A binder for the actinomycete gluconokinase has to fit a chemically mixed site. Acidic and basic side chains lie close together, a glycine-rich loop exposes polar backbone, and nonpolar patches flank them. Burying a polar group costs it its water, so the problem is to judge where a charge or hydrogen bond repays that cost and where a close fit serves better.

The target sequence is: MSEAGRMRIVVMGVSGAGKSTVALALAARLGGVYLDADDLHDDAARAKMAAGVPLTDEDRAPWLGRVGLAFGTAGEKGPVVIACSALRRRYRDLIRAEATAPIFFAALELDEATLGKRMAARTDHFMPVALLASQLDTLEPLETDEWGVTVSTRDSVPEVVARIVAALPAQGTIEST

The starting design, a helical minibinder of 77 residues, is: QSLPLLTPDELADLFARVTSVEELRRSAERVEAQPLSKSDLIEIKRRTFQRMLQSDPDPEMVELVRDVFRYLIIRAQ

The predicted pose of the binder on its target:
Amino acid sequence: MSEAGRMRIVVMGVSGAGKSTVALALAARLGGVYLDADDLHDDAARAKMAAGVPLTDEDRAPWLGRVGLAFGTAGEKGPVVIACSALRRRYRDLIRAEATAPIFFAALELDEATLGKRMAARTDHFMPVALLASQLDTLEPLETDEWGVTVSTRDSVPEVVARIVAALPAQGTIEST
Amino acid sequence: QSLPLLTPDELADLFARVTSVEELRRSAERVEAQPLSKSDLIEIKRRTFQRMLQSDPDPEMVELVRDVFRYLIIRAQ
């Protein structure tokens, strides 16, 4: 298998940063599959979210483990791109702990102009402004020892995807060593 | 009122073509009027995003559509 055929990527960032759009376009660009980490919550976590009860880190741990495991179950079909907020370093470490291969993190950095546009388009029913502020307070940027790239969402989606692809291993670089 | 049940592809077409918050709200109401499971909604979401990607969508609308599906999926049986 080529390295491109086994790429395992998390597109991370706060809600409203464009994770789904970028992850979809990236998966299409790589010929892989898109998954949304929010679809991997169990019934207990879904019940808490439906009731408006915040999830604890204890609630998140099994979910983040399932995110890591999903790379294995989906990876036989080619590259896997998962949209997941992954806001704290320890969440990213939990994802890595359950994965069978290294995970590349593409962190979407929300700039001021994009934040303003996102806030103006939102409604309270689907994404409260307070939730976004809480996620911004929670966000721990990628650290220098983390395999990944941070890209600004100021650029167009194709430009963001191109910058992520440029940071991945080059085609045909998977050599036996 | 007796609205016809829409297929997953018809629902995906409906969501992929929204251009306003009001259209998005009406599309969500069509979904809530049908007996759809969590797995049905995840499949409809997948088909919706495939269609949107082909049409060079407004990124803000993609994210709003995603937020609506998150809401619907959380509440599904």
């Amino acid at each position: 298998m080529s390295e491109a055929g086994r790429m395992r990527i998390v597109v991370m960032g706060v809600s409203g940063a464009g994770k789904s759009t970028v992850a979809l376009a990236l998966a299409a660009r790589l010929g892989g599959v898109y998954l949304d980490a929010d679809d991997l919550h169990d019934d207990a976590a879904r019940a808490k979210m439906a009731a408006g009860v915040p999830l604890t880190d204890e609630d998140r741990a099994p979910w983040l483990g399932r995110v890591g495991l999903a790379f294995g179950t989906a990876g036989e079909k080619g590259p896997v791109v998962i949209a997941c907020s992954a806001l704290r370093r320890r969440y990213r470490d939990l994802i890595r702990a359950e994965a069978t291969a290294p995970i590349f993190f593409a962190a979407l950095e929300l700039d001021e102009a994009t934040l303003g546009k996102r806030m103006a388009a939102r409604t309270d029913h689907f994404m409260p402004v307070a939730l976004l502020a809480s996620q911004l307070d929670t966000l721990e940027p990628l650290e220098t020892d983390e395999w990944g790239v941070t890209v600004s969402t100021r650029d167009s989606v194709p430009e963001v995807v191109a910058r992520i692809v440029a940071a991945l291993p080059a085609q045909g670089t998977i050599e036996s060593t | 009122q007796s609205l016809p049940l829409l297929t997953p592809d018809e629902l995906a077409d409906l969501f992929a073509r929204v251009t306003s918050v009001e259209e998005l709200r009406r599309s969500a109401e069509r979904v809530e009027a049908q007996p759809l499971s969590k797995s049905d909604l995840i499949e409809i979401k997948r088909r919706t995003f495939q269609r949107m990607l082909q049409s060079d969508p407004d990124p803000e609308m993609v994210e709003l559509v995603r937020d609506v599906f998150r809401y619907l999926i959380i509440r599904a049986q």

All structures and binding effects described here are computed rather than measured, and they may be mistaken. Each variant is made from, and compared with, the reference, meaning the best design up to that point.

Ala76Asp, in the loop at the binder's C-terminus, is predicted to be deleterious. In the reference, the backbone of Ala76 hydrogen-bonds to the target's Arg46. An aspartate might seem a good neighbor for an arginine, but the variant yields no reliable model of the complex. A backbone bond does not call for a charged side chain, and the cost of desolvating one may outweigh any attraction.

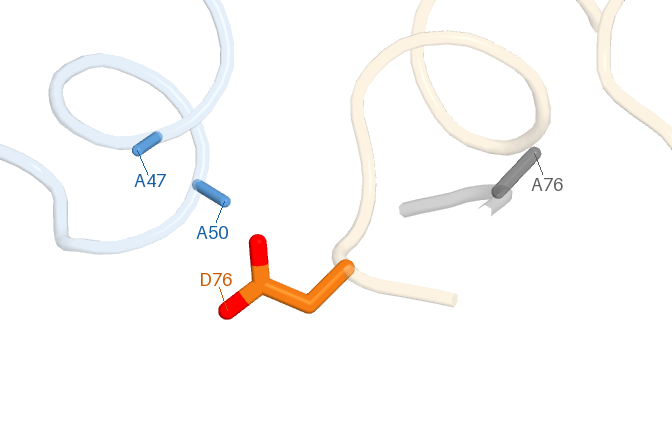
Ala76Asp laid onto the reference pose near target Ala47 and Ala50, with the old side chain gray, the new one orange and target residues blue. Throughout, dashed lines are the polar contacts of just the one model drawn; the text follows the consensus of the predictions, so the two can differ.

Glu63Met, in helix 4, is expected to reduce affinity sharply. The glutamate lies against the target's Gly18 and hydrogen-bonds to Thr21, including its backbone. Methionine has a similar reach but no carboxylate, and with it the binder's placement becomes uncertain. The likely reason is that polar groups on the target are left without a partner.

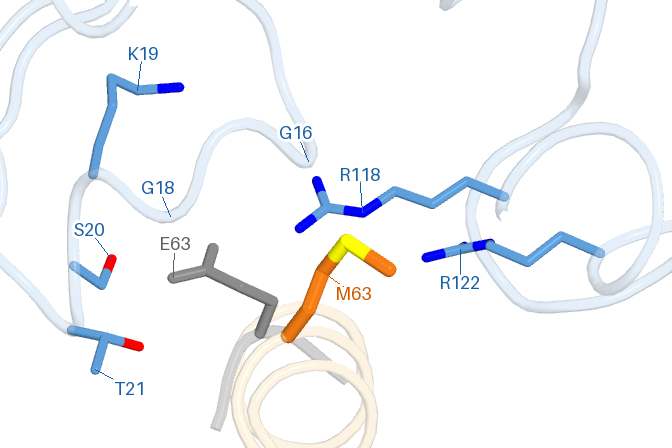
Glu63Met beside target Gly18, Ser20, Thr21, Arg118 and Arg122.

Val68Ala, also in helix 4, comes out far ahead in the prediction. Valine touches the target's Phe126, whereas alanine makes no steady contact in this model. The gains appear elsewhere: the binder's Pro59 now rests against target Thr21 and forms a backbone hydrogen bond with it, and the binder's Arg70 settles against target Asp38. Removing bulk may let the whole helix seat better, and alanine also suits a helix better than β-branched valine does. Ala68 becomes part of the reference.

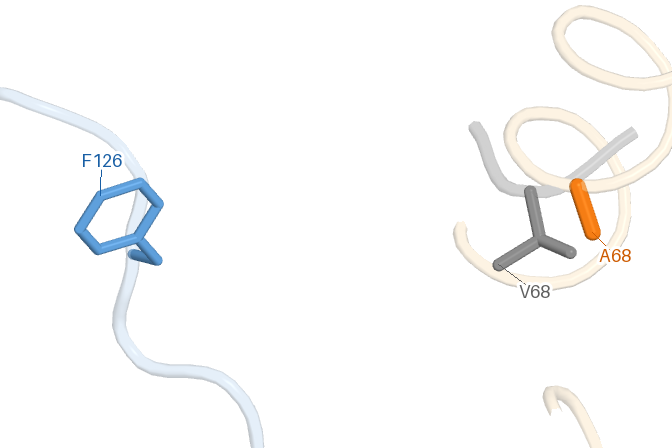
Val68Ala and the target's Phe126.

Ile73Lys, near the end of helix 4, is predicted to weaken binding greatly. Ile73 hydrogen-bonds through its backbone to the target's Arg46, and the lysine variant has no dependable pose. Since lysine has the same backbone, that contact alone does not explain the result. An added positive charge near Arg46, or the loss of nonpolar support for the helix end, could be responsible.

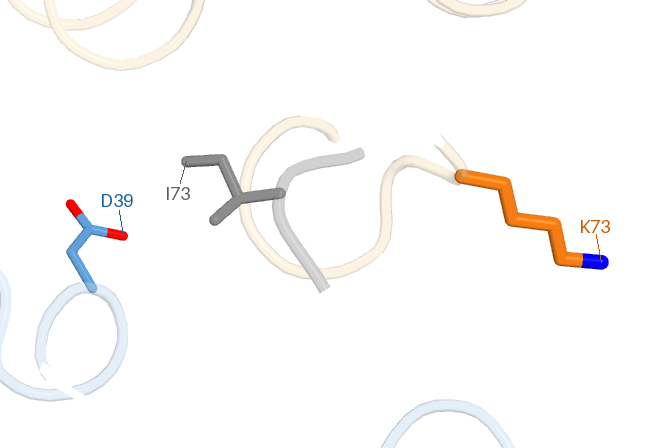
Ile73Lys laid onto the reference pose, with target Asp39.

Arg70Met, in helix 4, is predicted to be neutral. The arginine lies against the target's Asp38 and forms a salt bridge with it. Methionine gives up the ion pair but still touches Asp38 and also reaches target Met127. The charge appears dispensable, perhaps because nonpolar contact compensates for it. With no clear gain, the reference keeps arginine.

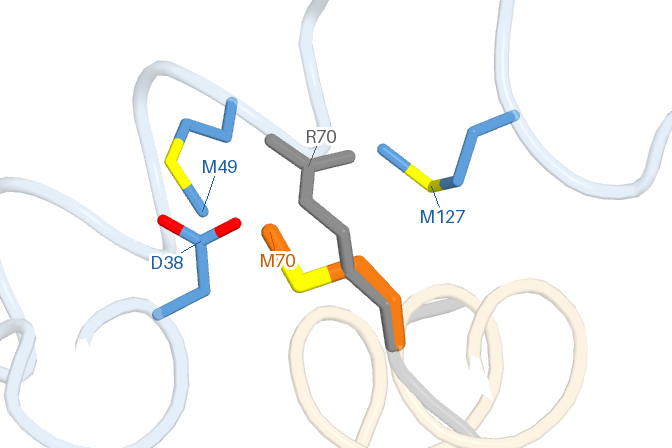
Arg70Met among target Asp38, Met49 and Met127.

For Ile74Leu, at the end of helix 4, the prediction is that the mutation is harmless. Isoleucine sits against the target's Met49 and Ala50, while leucine shifts to Arg46 and Met49. Elsewhere, binder Lys45 moves against target Asp39, and binder Leu53 meets target Ala27 and Ala28. The binder's Lys38 loses a hydrogen bond to the backbone of target His41 but escapes the like charge of Arg46, and the binder's Arg70 fits less closely against Asp38. These changes seem to cancel, and Ile74 stays.

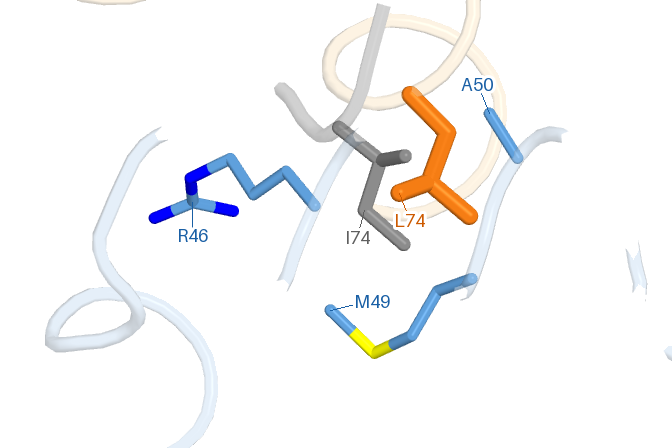
Ile74Leu next to target Arg46, Met49 and Ala50.

With Arg66Gln, in helix 4, the design comes out behind in the prediction. Arginine lies against the target's Ser20 and forms salt bridges with Asp36 and Asp38. Glutamine still touches Ser20 and hydrogen-bonds to Asp36, but the ion pairs are gone, as is the contact between binder Phe49 and target Tyr34. A neutral amide is evidently a poor substitute for a cation facing this cluster of carboxylates.

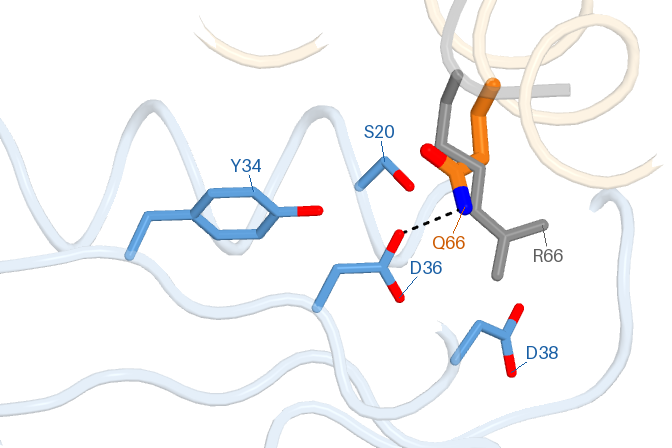
Arg66Gln with target Ser20, Tyr34, Asp36 and Asp38.

Ile74Met is predicted to be very harmful. Methionine only grazes the target's Met49 and Ala50, where isoleucine fits snugly. The binder's Lys38 also withdraws from target His41 and Arg46. New contacts form, from binder Lys45, Leu53 and Val62 to target Asp39, Ala28 and Ser20 respectively, but they do not make up the difference. Because leucine is tolerated and methionine is not, the patch seems to need a compact, branched shape as well as hydrophobicity.

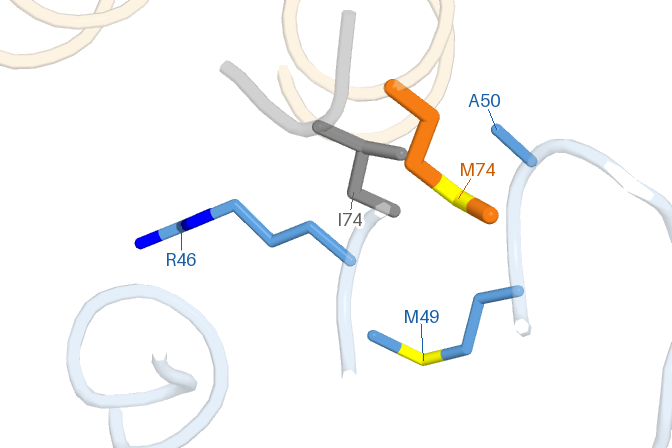
Ile74Met near target Arg46, Met49 and Ala50.

A large loss of affinity is expected for Glu63Arg. In the present reference, the glutamate nestles against the target's Gly18 and Ser20 and hydrogen-bonds to the backbone of Ser20 and Thr21, as well as to the Thr21 side chain. With arginine, no trustworthy arrangement emerges. Backbone NH groups at the start of a helix, as here, tend to welcome an anion. Arginine offers hydrogen-bond donors and a positive charge, probably the reverse of what this spot needs.

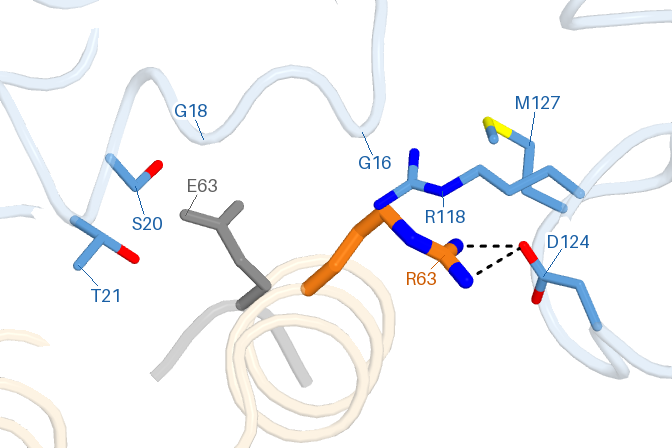
Glu63Arg with target Gly18, Ser20, Thr21, Arg118 and Asp124.

Ile74Thr is predicted to be strongly deleterious. Threonine keeps the β-branch of isoleucine, but it is shorter and carries a hydroxyl. The reference's fit against target Met49 and Ala50 gives way to a complex that cannot be modelled with confidence. A small polar residue presumably covers this nonpolar patch poorly.

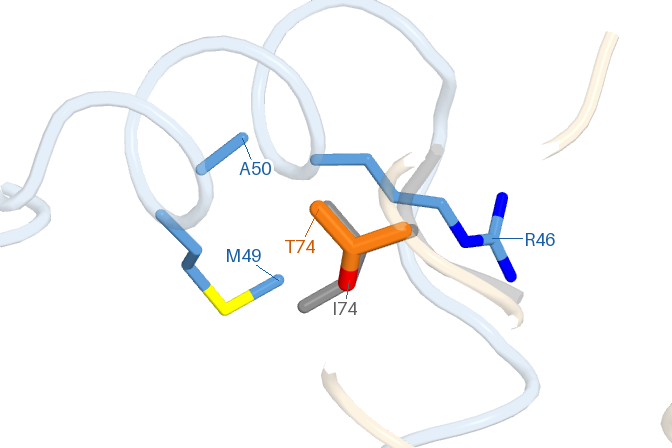
Ile74Thr beside target Arg46, Met49 and Ala50.

Glu63Met, now made in the reference containing Ala68, again falls far behind in the prediction. Methionine cannot reproduce the glutamate's hydrogen bonds to target Ser20 and Thr21, and the pose is once more unresolved. Whatever Ala68 contributes, it does not appear to relieve the dependence on Glu63.

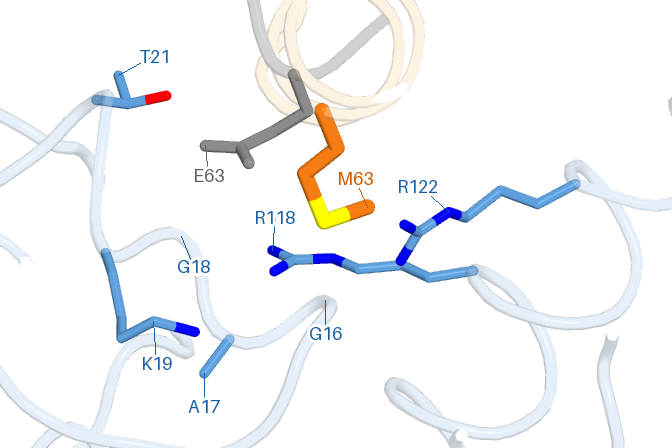
Glu63Met in the Ala68 background, with target Gly18, Lys19, Thr21 and Arg118.

Ile74Val is predicted to weaken binding substantially. Valine, just one methylene smaller, still touches the target's Met49 and Ala50. The losses occur farther along the helix: binder Pro59 no longer rests on target Thr21, binder Glu63 loses its bond to the Ser20 backbone, and binder Arg70 loosens against Asp38. The full bulk of isoleucine may help set the angle of helix 4, so that trimming one end disturbs the other. This result also suggests that size, and not polarity alone, counts against threonine.

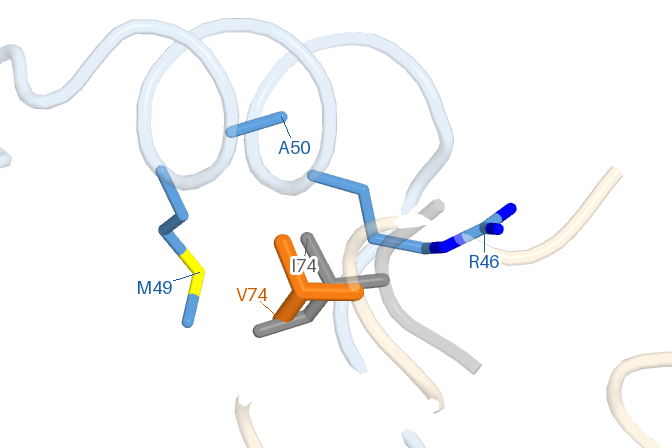
Ile74Val with target Arg46, Met49 and Ala50.

Arg70His is expected to enhance affinity. Histidine stays against the target's Asp38 but gives up the salt bridge. The contacts do not explain the gain, although a compact ring may fit here with less loss of flexibility than a long chain. As with methionine, the ion pair proves unnecessary in the models, in contrast to the result at binder position 66. His70 is carried into the reference.

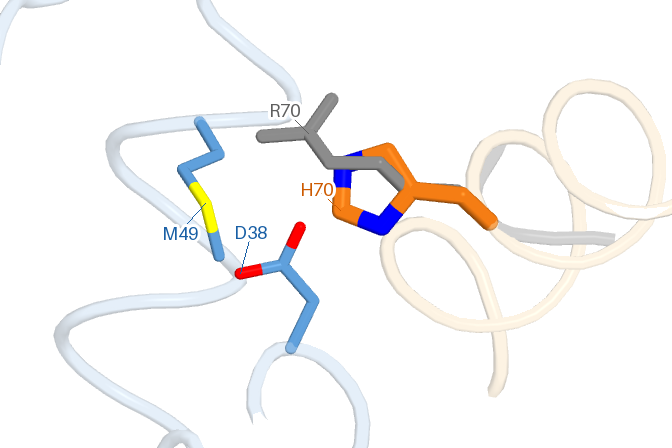
Arg70His beside target Asp38 and Met49.

The prediction for Glu63Gly is severely harmful. Glycine cannot make the glutamate's hydrogen bonds to target Ser20 and Thr21 and merely brushes Arg122. The binder's Pro59 loses its backbone bond to Thr21 and its contact with target Val157, and binder Phe49 leaves Tyr34. A new contact between binder Leu53 and target Ala25 is little compensation. Glycine may also destabilize the helix, but what it shares with methionine and arginine is the missing carboxylate, the simplest explanation for all of these results.

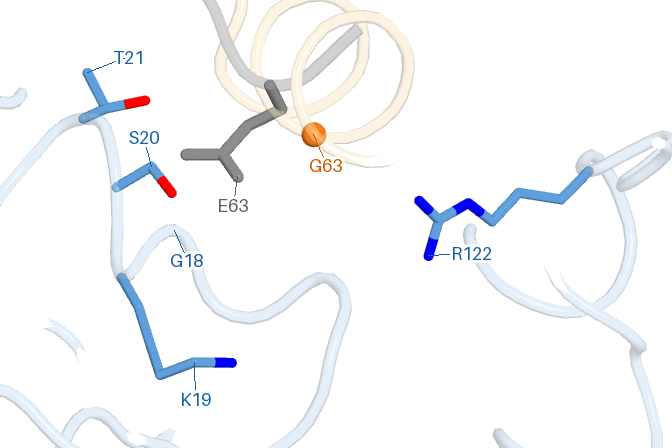
Glu63Gly with target Gly18, Lys19, Ser20, Thr21 and Arg122.

Ile42Val, in helix 3, is predicted to be deleterious. Either side chain touches the target's Asp39. Elsewhere, binder Arg66 moves against target Asp38, while binder Leu64 loses contact with target Arg122. These small shifts give no clear cause, though the shorter side chain may fill the space beside Asp39 less completely.

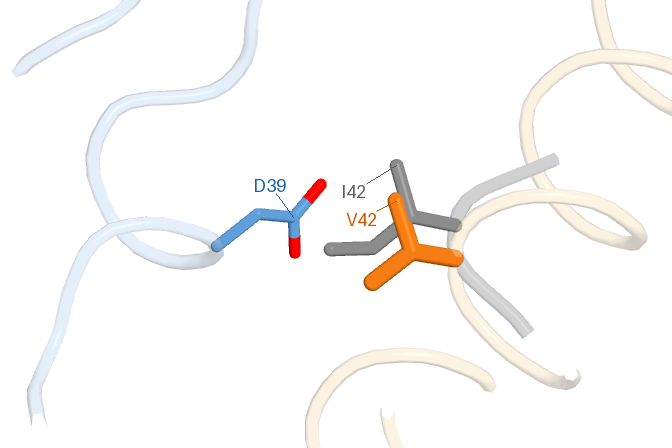
Ile42Val and the target's Asp39.

Arg66Asn is expected to reduce affinity. Asparagine touches the target's Ser20 and hydrogen-bonds to it, but engages neither Asp36 nor Asp38. As with glutamine, a neutral hydrogen bond does not recover what the salt bridges supply. This position seems to need the reach and positive charge of arginine, although these variants do not separate the two properties.

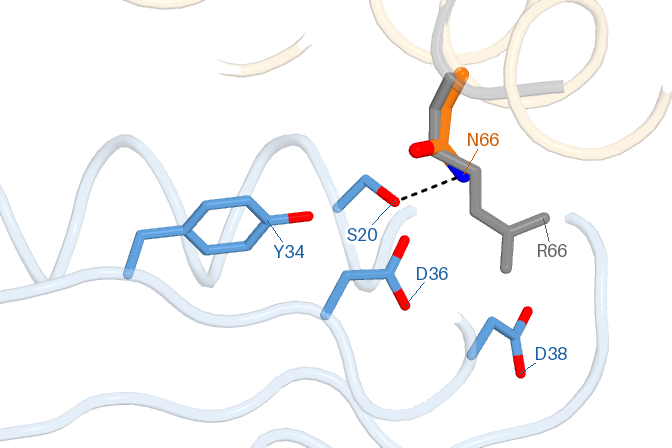
Arg66Asn with target Ser20, Tyr34, Asp36 and Asp38.

Leu53Met, in helix 3, is predicted to be beneficial. In the reference, leucine rests against the target's Leu24. Methionine keeps that contact and extends it to Ala25. A longer, flexible side chain plausibly follows this nonpolar helix surface more closely. Met53 joins the reference.

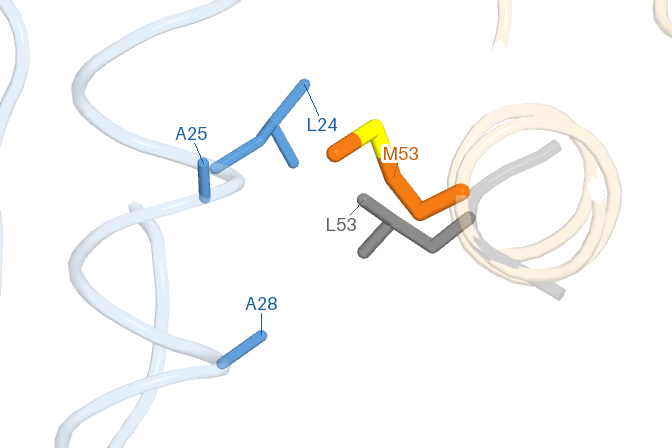
Leu53Met against target Leu24, Ala25 and Ala28.

The best design is therefore Leu53Met + Val68Ala + Arg70His. It comes out far ahead of the starting design in the prediction, and its interface is modelled with confidence. In this model, binder Ala68 does touch target Phe126, and binder His70 reaches target Met49 as well as Asp38.

The final sequence is: QSLPLLTPDELADLFARVTSVEELRRSAERVEAQPLSKSDLIEIKRRTFQRMMQSDPDPEMVELVRDAFHYLIIRAQ

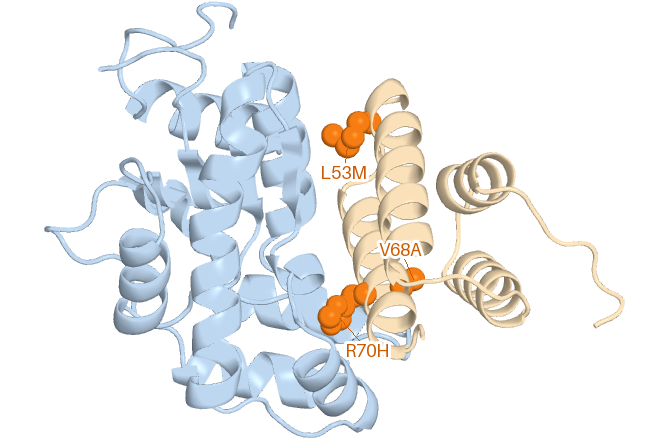
The whole final complex, with the target pale blue, the binder pale orange and the side chains that differ from the start shown as orange spheres.

The predictions favor a binder anchored by helix 4, with charges in specific places. Binder position 63 needs glutamate to meet the target's Ser20 and Thr21, and position 66 needs arginine to meet Asp36 and Asp38. Nonpolar, basic or glycine replacements at the former, and neutral amides at the latter, are best avoided. Position 70 needs no salt bridge and does best with histidine among the residues tried. The binder's Lys45 and Asp67 also form ion pairs, with the target's acidic cluster and Arg122 respectively, but their importance is untested.

Around these polar contacts, the predictions favor nonpolar side chains of the proper size. Binder position 74 needs isoleucine or leucine against the target's Met49 patch, and not valine, threonine or methionine. Position 68, near target Phe126, prefers small alanine to valine. On helix 3, methionine suits position 53 over target Leu24 and Ala25, and isoleucine is preferable to valine at position 42. Binder positions 73 and 76, whose backbones meet the target's Arg46, are best left as isoleucine and alanine, since the charged replacement tried at each is predicted to weaken binding.